# Tuning an antibody against a YlxR domain protein

The target is a bacterial YlxR domain-containing protein, possibly just one domain of it. The site spans helices, strands and loops, mixing hydrophobic side chains with lysines and glutamates.

Target sequence: MLRKKQVTKNWNKNRSESLSTVKKIPQRQCVGCQQMKSKKEMIRVLHTAENEFILDPTGKKSGRGAYICPDAECLNKAIKNKGLERSFKQAIPKEVYENLQKELAEIENR

Starting antibody Fv: VH: QITLKESGPTLVKPTQTLTLTCTFSGFPGSISDDFISWIRQPPGKALEWLALIFGNNLKANNPSLKSRLTVTKDTSKNQVVLTMTNMDPVDTATYYCARMGDSADFDYWGQGTLVTVSS VL: DIQMTQSPSSLSTSVGDRVTITCRASQGISKMLAWYQQKPGKAPKLLIYEASNLHSGVASRFSGSGSGTDFTFTISSLQPEDVATYFCQQTLLFRGTFGQGTKLEIK

Structure prediction before any mutation:
């Protein structure tokens, strides 16, 4: 009587051990379109201690941050809905928004 | 230990396209998460930032050169490639690839390759 | 763009002397400034990041200070191997801009 038991099941570490050692990349809400996305899919808008508002591609610079999709549509939505002002708890001058729009336009998305 | 190395032609004629490859070794895992920049230095002059490629195929080019630059990443080969069109003698420089650190500084540099643009 | 202006453009001094190089940004950049050493025919080497933090493996005679627009790089006691050109870089924007450099020589 021939039985085919050629499949060796490896009783390896369960999925909970793998999840406990490798964490998912945190998600953030885009302040423009309101979608939850991985931080790697977005660009951080950073408010520095010297009151500058800049794009922070690494996401690692010191300061308060908010996330947007790296496209003009989401930045424009964030300006129009005042999402950035709510995130930073202050008014943001038009010139600052214009500088952010200029900097974002230099970034090509796939 | 992380290392970077530039490769490509050292002599290019005016109007030709330059293609340079940056090859990485010693990175933990794939270079898909690393931020890689191209920077050049004309002889005796300041460093000039050319391009940055970062997360999920996002990239940025020096706006004064934007129409001439293309940067791509091939994670399967641990390579980043710079293409620069319409070369001119003023583009003669040492070309470096470098990794951007968490503070937007450049903590690892290749040795550089001198590219001479001459008839 | 943010312009970085270094002073002096060149400096000649003696072994053991204190060396001071300054860098000025055209706008406030907080502490977001790096310093590099470049020896002839070599790539730049990161010495200092975020104005004052010594990069790993860098000798303690190198230091940096400043915030806003005015930054200082110091070598406390010049050594023969410190002959190089030194550059600052603003790291506020991802399109970092570099100072024109200070060429340091020994008398």
């Amino acid at each position: 009587m021939l039985r085919k038991k050629q499949v060796t099941k490896n009783w390896n570490k369960n999925r909970s051990e793998s999840l406990s050692t490798v964490k998912k990349i945190p998600q953030r809400q885009c302040v423009g379109c309101q979608q939850m996305k991985s931080k790697k899919e977005m660009i951080r808008v950073l408010h520095t201690a010297e009151n500058e508002f800049i794009l922070d591609p690494t996401g690692k610079k010191s300061g308060r941050g908010a996330y947007i999709c790296p496209d003009a549509e989401c930045l424009n939505k964030a300006i129009k809905n005042k999402g950035l002002e709510r995130s930073f708890k202050q008014a943001i001058p038009k010139e600052v928004y214009e500088n952010l729009q200029k900097e974002l336009a230099e970034i090509e998305n796939r | 230990q992380i290392t970077l190395k530039e490769s490509g032609p050292t002599l290019v004629k005016p109007t030709q396209t330059l293609t340079l490859t940056c090859t990485f070794s010693g990175f933990p895992g794939s270079i898909s998460d690393d931020f890689i920049s191209w920077i050049r230095q004309p002889p005796g002059k300041a460093l000039e930032w050319l391009a940055l490629i970062f997360g999920n195929n996002l990239k940025a080019n020096n706006p004064s050169l934007k129409s001439r630059l293309t940067v791509t990443k091939d994670t399967s080969k641990n390579q980043v490639v710079l293409t620069m069109t319409n070369m001119d003698p003023v583009d003669t420089a040492t070309y470096y690839c470098a990794r951007m650190g968490d503070s937007a500084d450049f903590d690892y540099w290749g040795q550089g390759t001198l590219v001479t643009v001459s008839s | 763009d943010i312009q970085m202006t270094q002073s002096p453009s060149s400096l000649s001094t003696s072994v053991g002397d204190r060396v001071t190089i300054t860098c000025r940004a055209s706008q406030g950049i907080s502490k977001m400034l790096a310093w590099y050493q470049q020896k002839p025919g070599k790539a730049p080497k990161l010495l200092i990041y975020e104005a004052s933090n010594l990069h790993s493996g860098v000798a303690s005679r190198f230091s940096g200070s400043g915030s806003g627009t005015d930054f200082t790089f110091t070598i406390s006691s010049l050594q023969p191997e410190d002959v190089a050109t030194y550059f600052c870089q603003q790291t506020l924007l991802f399109r970092g801009t570099f100072g024109q450099g200070t060429k340091l020589e020994i008398k």

All structures and binding effects here are inferred by computation, not observed. Numbering is sequential along each chain.

## Heavy-chain Asp102 to Glu, Ser103 to Gln; light-chain Thr91 to Trp, Leu92 to Asp

Initially, heavy-chain Asp102 contacts target Thr58 and Lys60, and Ser103 grazes Lys61. Both light-chain residues make backbone hydrogen bonds to target Lys61, with Leu92 also touching Ile54.

This mutant is predicted to weaken binding greatly. No reliable pose emerges, though crowding or a charge beside Ile54 could be responsible.

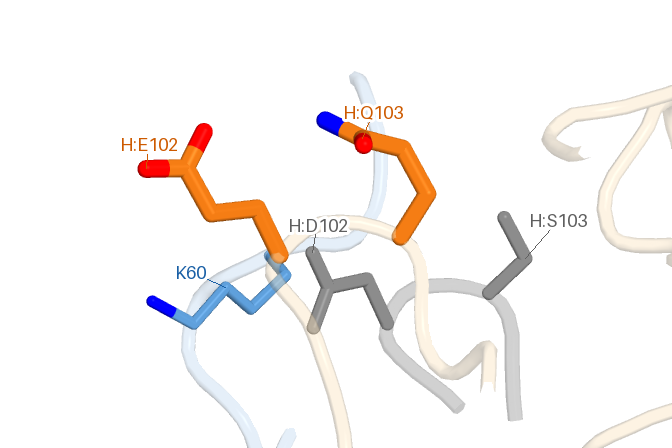
Heavy-chain Asp102 to Glu and Ser103 to Gln near target Lys60, with old side chains gray, new ones orange and target residues blue. In every panel, a dashed line is a polar contact in that particular model; a bond that most other predictions lack is treated as absent in the text.

## Heavy-chain Asn56 to Gly, Leu58 to Met

In CDR-H2, Asn56 hydrogen-bonds to the target's Lys40 backbone, while Leu58 rests against Pro70, Ile107 and Asn109.

The pair comes out ahead in the prediction and becomes the running best. Gly56 bonds backbone to backbone with target Lys40, Met58 adds target Met42, and heavy-chain Phe54 reaches Ile43. Glycine may let the loop settle closer while flexible methionine fills the space.

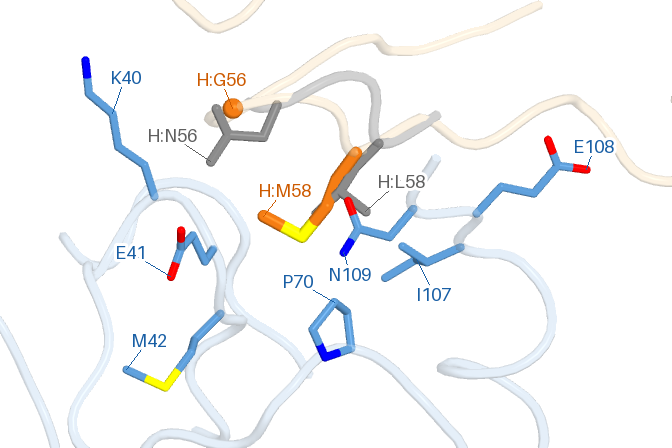
Heavy-chain Asn56 to Gly and Leu58 to Met near target Lys40, Met42, Pro70 and Ile107.

## Heavy-chain Met58 to Leu; light-chain Phe94 to Glu

Met58 holds the contacts just described, and Phe94 covers target Pro57 and Ile107.

The prediction puts this mutant far behind. Glu94 forms a salt bridge with target Lys61 but leaves Ile107, and heavy-chain Gly56 loses its backbone bond. A carboxylate on a hydrophobic patch is probably costly, though the reversion may contribute.

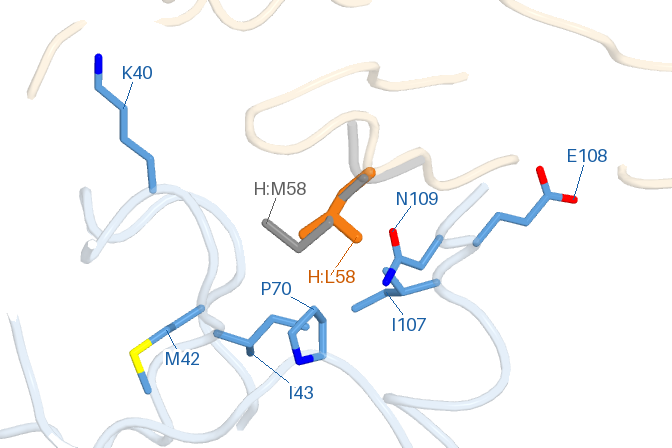
Heavy-chain Met58 to Leu near target Met42, Ile43, Pro70 and Ile107.

## Heavy-chain Phe35 to Ala, Lys59 to Ser; light-chain Met32 to Trp, Phe94 to Leu

Phe35 touches target Thr58, and Lys59 pairs backbones with Glu108, close to Arg110. Met32 skims target Thr48 and Lys61, while Phe94 covers Pro57 and Ile107.

These swaps are predicted to strengthen binding, and all are carried forward. Trp32 presses against target Thr48 and Lys61 and hydrogen-bonds to Glu52, while Leu94 adds Leu55 and Glu103. Ser59 keeps the backbone bond, presumably without repelling Arg110, and Ala35 only brushes Thr58. No single swap can take the credit.

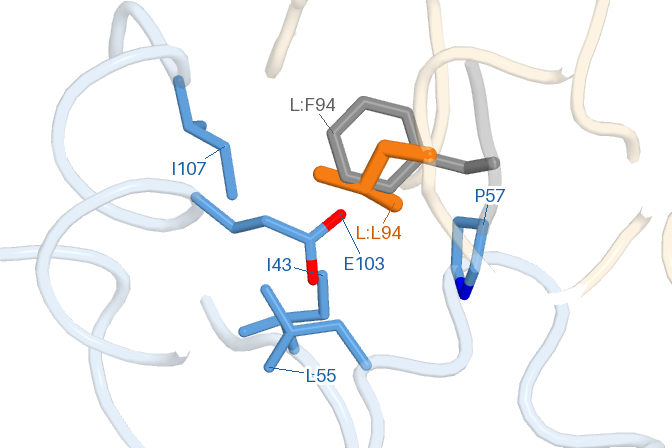
Light-chain Phe94 to Leu near target Leu55, Pro57, Glu103 and Ile107.

## Heavy-chain Ser32 to Asp, Ala60 to Leu

Ser32 makes a backbone hydrogen bond to target Lys40, and Ala60 hardly reaches Glu106.

Predicted binding is about the same, so the running best stays. Leu60 meets target Glu106 and Ile107. Asp32 gains a salt bridge to Lys40 as heavy-chain Asp33 loses its own, probably an even trade.

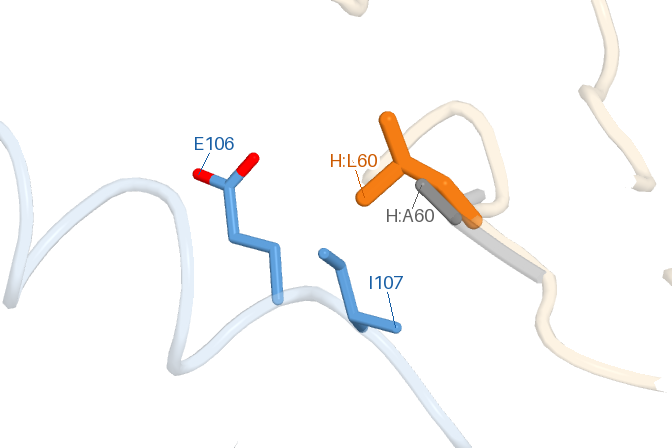
Heavy-chain Ala60 to Leu near target Glu106 and Ile107.

## Heavy-chain Gly55 to Ser, Gly56 to Arg, Ser59 to Thr; light-chain Trp32 to Tyr

Both glycines sit by target Lys40, Ser59 bonds to Glu108, and Trp32 engages Thr48, Glu52 and Lys61.

The combination is predicted to be very harmful. Ser55 bonds to the target's Lys40 backbone, but Arg56 loses that bond, and light-chain Tyr32 and Ser30 both miss Glu52. Those losses, plus positive charge near Lys40, are plausible causes.

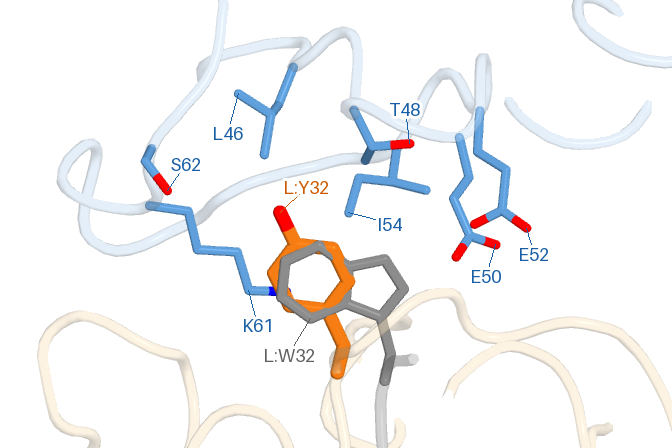
Light-chain Trp32 to Tyr near target Thr48, Glu52 and Lys61.

## Heavy-chain Ser30 to Pro, Ala60 to Leu

Ser30 has no lasting target contact, and Ala60 grazes target Glu106.

The swaps are predicted to be harmless but offer no gain, and neither is kept. Pro30 also stays clear, and Leu60's packing against Glu106 apparently adds little.

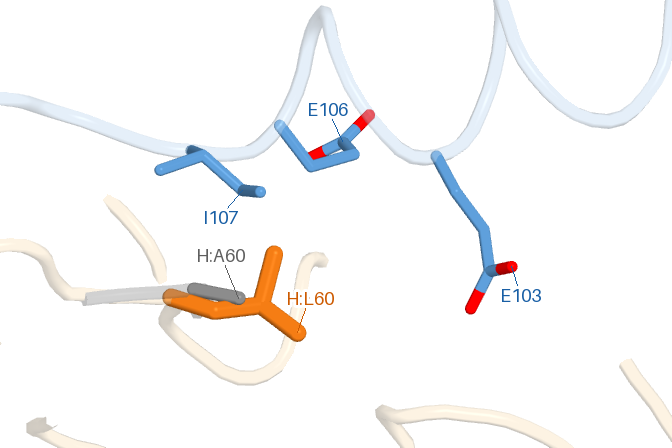
Heavy-chain Ala60 to Leu near target Glu103, Glu106 and Ile107.

## Heavy-chain Phe54 to Asp, Gly56 to Asp, Met58 to Leu, Ser59 to Lys

Phe54 covers target Ile43, Pro57 and Ile107, and Met58 lies against the Pro70 patch. Gly56 and Ser59 hold the target backbone at Lys40 and Glu108.

This mutant falls far behind in the prediction, with no dependable pose. Replacing a ring with a charge among hydrophobic residues is one likely problem.

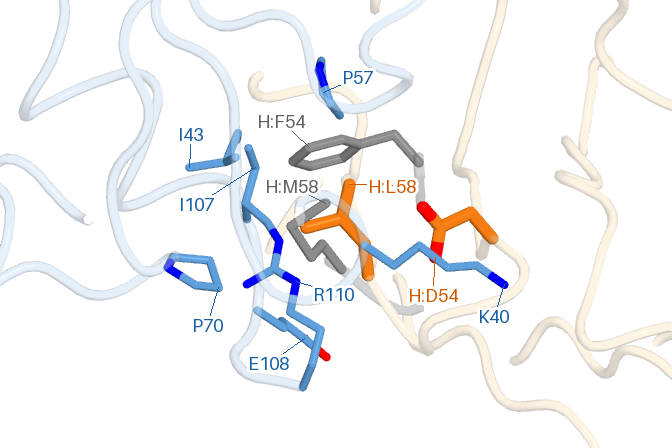
Heavy-chain Phe54 to Asp and Met58 to Leu with target Ile43, Pro57, Pro70 and Ile107.

## Heavy-chain Phe54 to Asp, Met58 to Leu, Ala104 to Ser; light-chain Leu94 to Glu

Phe54, Met58 and Leu94 converge on target Ile107, while Ala104 skims Lys61.

Binding is predicted to weaken sharply, and the pose is uncertain. Two carboxylates would presumably shed water here with little compensation.

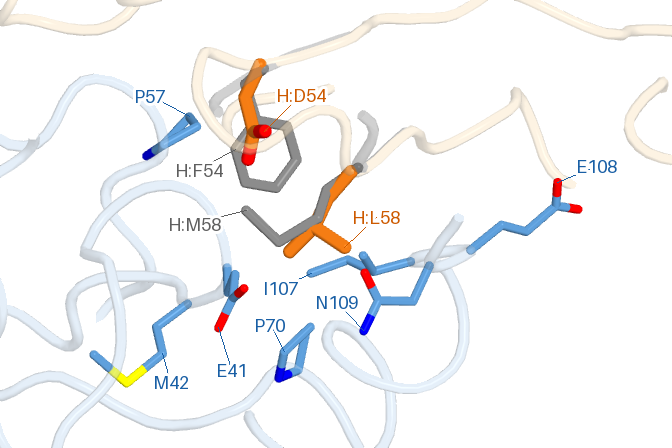
Heavy-chain Phe54 to Asp and Met58 to Leu, overlaid on the earlier pose, near target Pro57, Pro70 and Ile107.

## Heavy-chain Asp33 to Glu, Asp102 to Asn, Ser103 to Ala; light-chain Leu93 to Ile

Asp33 forms a salt bridge with target Lys40, Asp102 touches Lys60, Ser103 grazes Lys61, and Leu93 meets Glu103.

The prediction is roughly level, leaving the running best unchanged. Glu33 loses the bridge while the other contacts persist, suggesting that neither aspartate is essential.

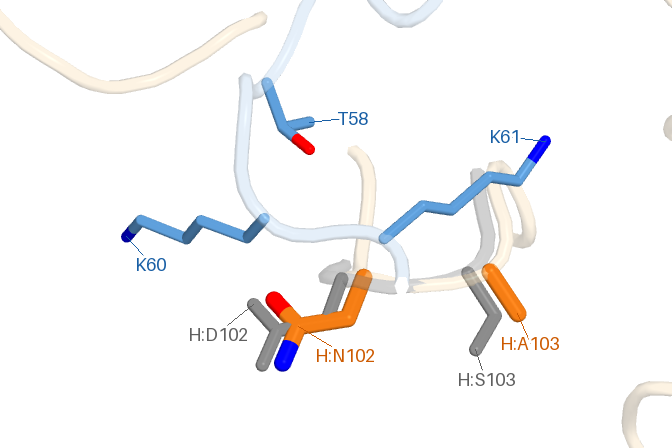
Heavy-chain Asp102 to Asn and Ser103 to Ala near target Thr58, Lys60 and Lys61.

## Heavy-chain Leu52 to Arg, Ser59 to Lys, Asn61 to Arg, Ser103 to Gln

Leu52 rests on target Pro57 and Ser59 bonds to Glu108. Asn61 and Ser103 brush target Glu106 and Lys61, respectively.

The mutant is predicted to be very harmful. Arg61 forms a salt bridge with target Glu108 and Lys59 bonds to the Arg110 backbone, but Arg52 leaves Pro57. The new polar contacts apparently cannot replace that packing.

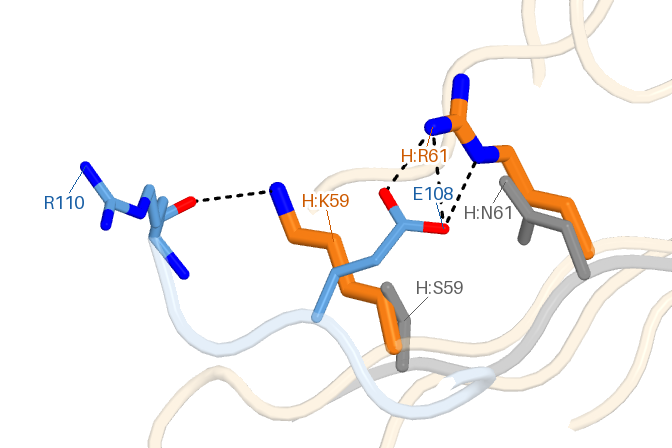
Heavy-chain Ser59 to Lys and Asn61 to Arg near target Glu108 and Arg110.

## Heavy-chain Phe54 to Leu, Ser59 to Tyr, Met100 to Phe, Asp102 to Tyr

Phe54 spans target Ile43, Pro57 and Ile107, and Met100 covers Pro57 and Thr58. Ser59 and Asp102 meet target Glu108 and Lys60.

Predicted binding drops steeply. Tyr59 adds contacts with target Glu108 and Arg110, but Leu54 and Phe100 retain only Pro57, which heavy-chain Leu52 loses. Shape seems to matter as well as hydrophobicity.

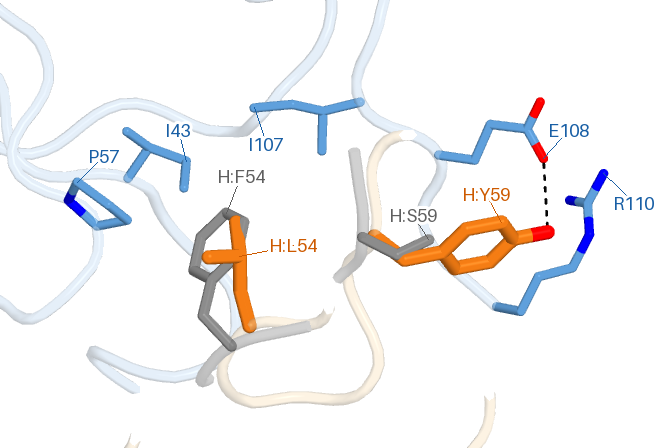
Heavy-chain Phe54 to Leu and Ser59 to Tyr near target Pro57, Ile107, Glu108 and Arg110.

## Heavy-chain Ser59 to Asp, Gly101 to Arg, Asp102 to Tyr; light-chain Leu93 to Trp

Ser59 bonds to target Glu108, Gly101 skims Thr58, Asp102 touches Lys60, and Leu93 meets Glu103.

This set comes out far behind in the prediction. Asp59 pairs with target Arg110 but sits near negative Glu108. The pose shifts, shedding contacts with target Ile54, Pro57 and Lys61, perhaps because of the added bulk.

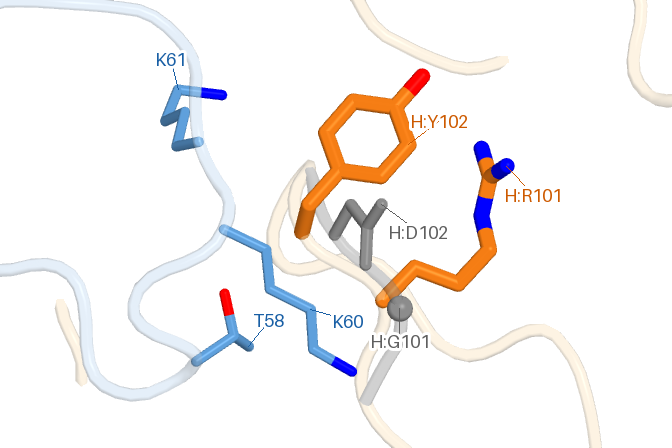
Heavy-chain Gly101 to Arg and Asp102 to Tyr near target Thr58, Lys60 and Lys61.

## Heavy-chain Ala60 to Leu; light-chain Ser30 to Ala

Ala60 grazes target Glu106, while Ser30 touches Glu50 and hydrogen-bonds to Glu52.

The pair is predicted to be about neutral and is not kept. Leu60 leans on target Glu106, and Ala30 keeps Glu50 but loses the hydrogen bond, which may therefore be dispensable.

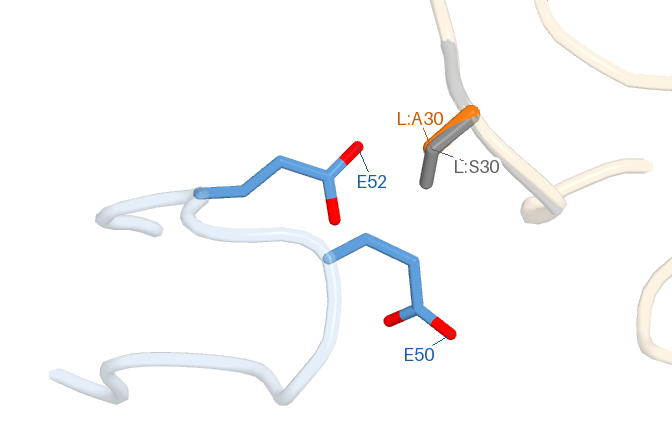
Light-chain Ser30 to Ala near target Glu50 and Glu52.

## Heavy-chain Ser32 to Gln, Ser59 to Tyr

These serines make backbone hydrogen bonds to target Lys40 and Glu108, respectively.

The swaps are predicted to weaken binding greatly. Gln32 trades its bond for packing, while Tyr59 keeps its own and adds bonds to target Glu108 and Arg110. The contacts do not readily explain so large a loss.

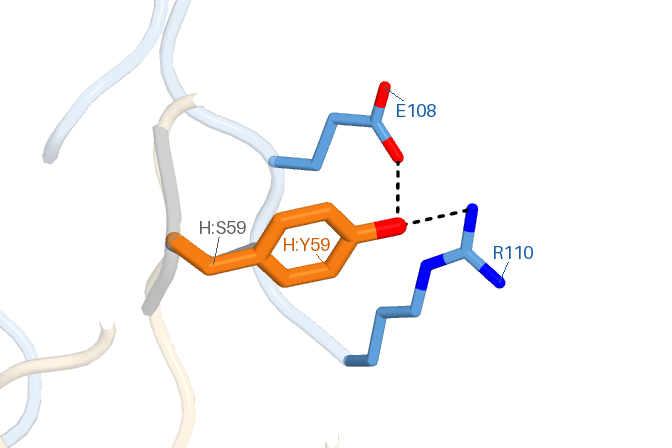
Heavy-chain Ser59 to Tyr near target Glu108 and Arg110.

## What this target wants

The overall best combines heavy-chain Phe35 to Ala, Asn56 to Gly, Leu58 to Met and Lys59 to Ser with light-chain Met32 to Trp and Phe94 to Leu. It comes out far ahead of the start in the prediction, with a confidently modelled interface.

Final sequence: VH: QITLKESGPTLVKPTQTLTLTCTFSGFPGSISDDAISWIRQPPGKALEWLALIFGGNMSANNPSLKSRLTVTKDTSKNQVVLTMTNMDPVDTATYYCARMGDSADFDYWGQGTLVTVSS VL: DIQMTQSPSSLSTSVGDRVTITCRASQGISKWLAWYQQKPGKAPKLLIYEASNLHSGVASRFSGSGSGTDFTFTISSLQPEDVATYFCQQTLLLRGTFGQGTKLEIK

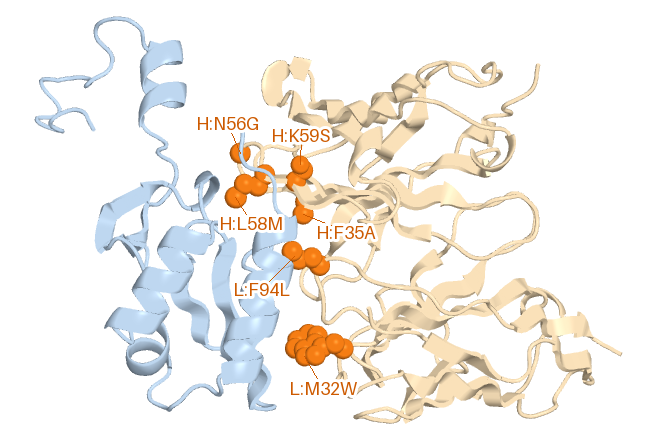
The final complex, with the target pale blue, the binder pale orange and changed side chains as orange spheres.

The predictions favor a well-fitted hydrophobic cover over target Ile43, Pro57, Pro70 and Ile107, supplied by heavy-chain Leu52, Phe54, Met58 and Met100 and light-chain Leu94. Beside it, they favor small residues, heavy-chain Gly56 and Ser59, pairing with the target backbone, and light-chain Trp32 for both packing and a hydrogen bond to target Glu52. Heavy-chain positions 33 and 60 and light-chain position 30 look more forgiving.

Because swaps always came in groups, these assignments remain inferences. The predictions argue against charges at heavy-chain 52 and 54 or light-chain 94, against bulk at heavy-chain 56 and 59, and against giving up hydrophobic packing to gain a salt bridge.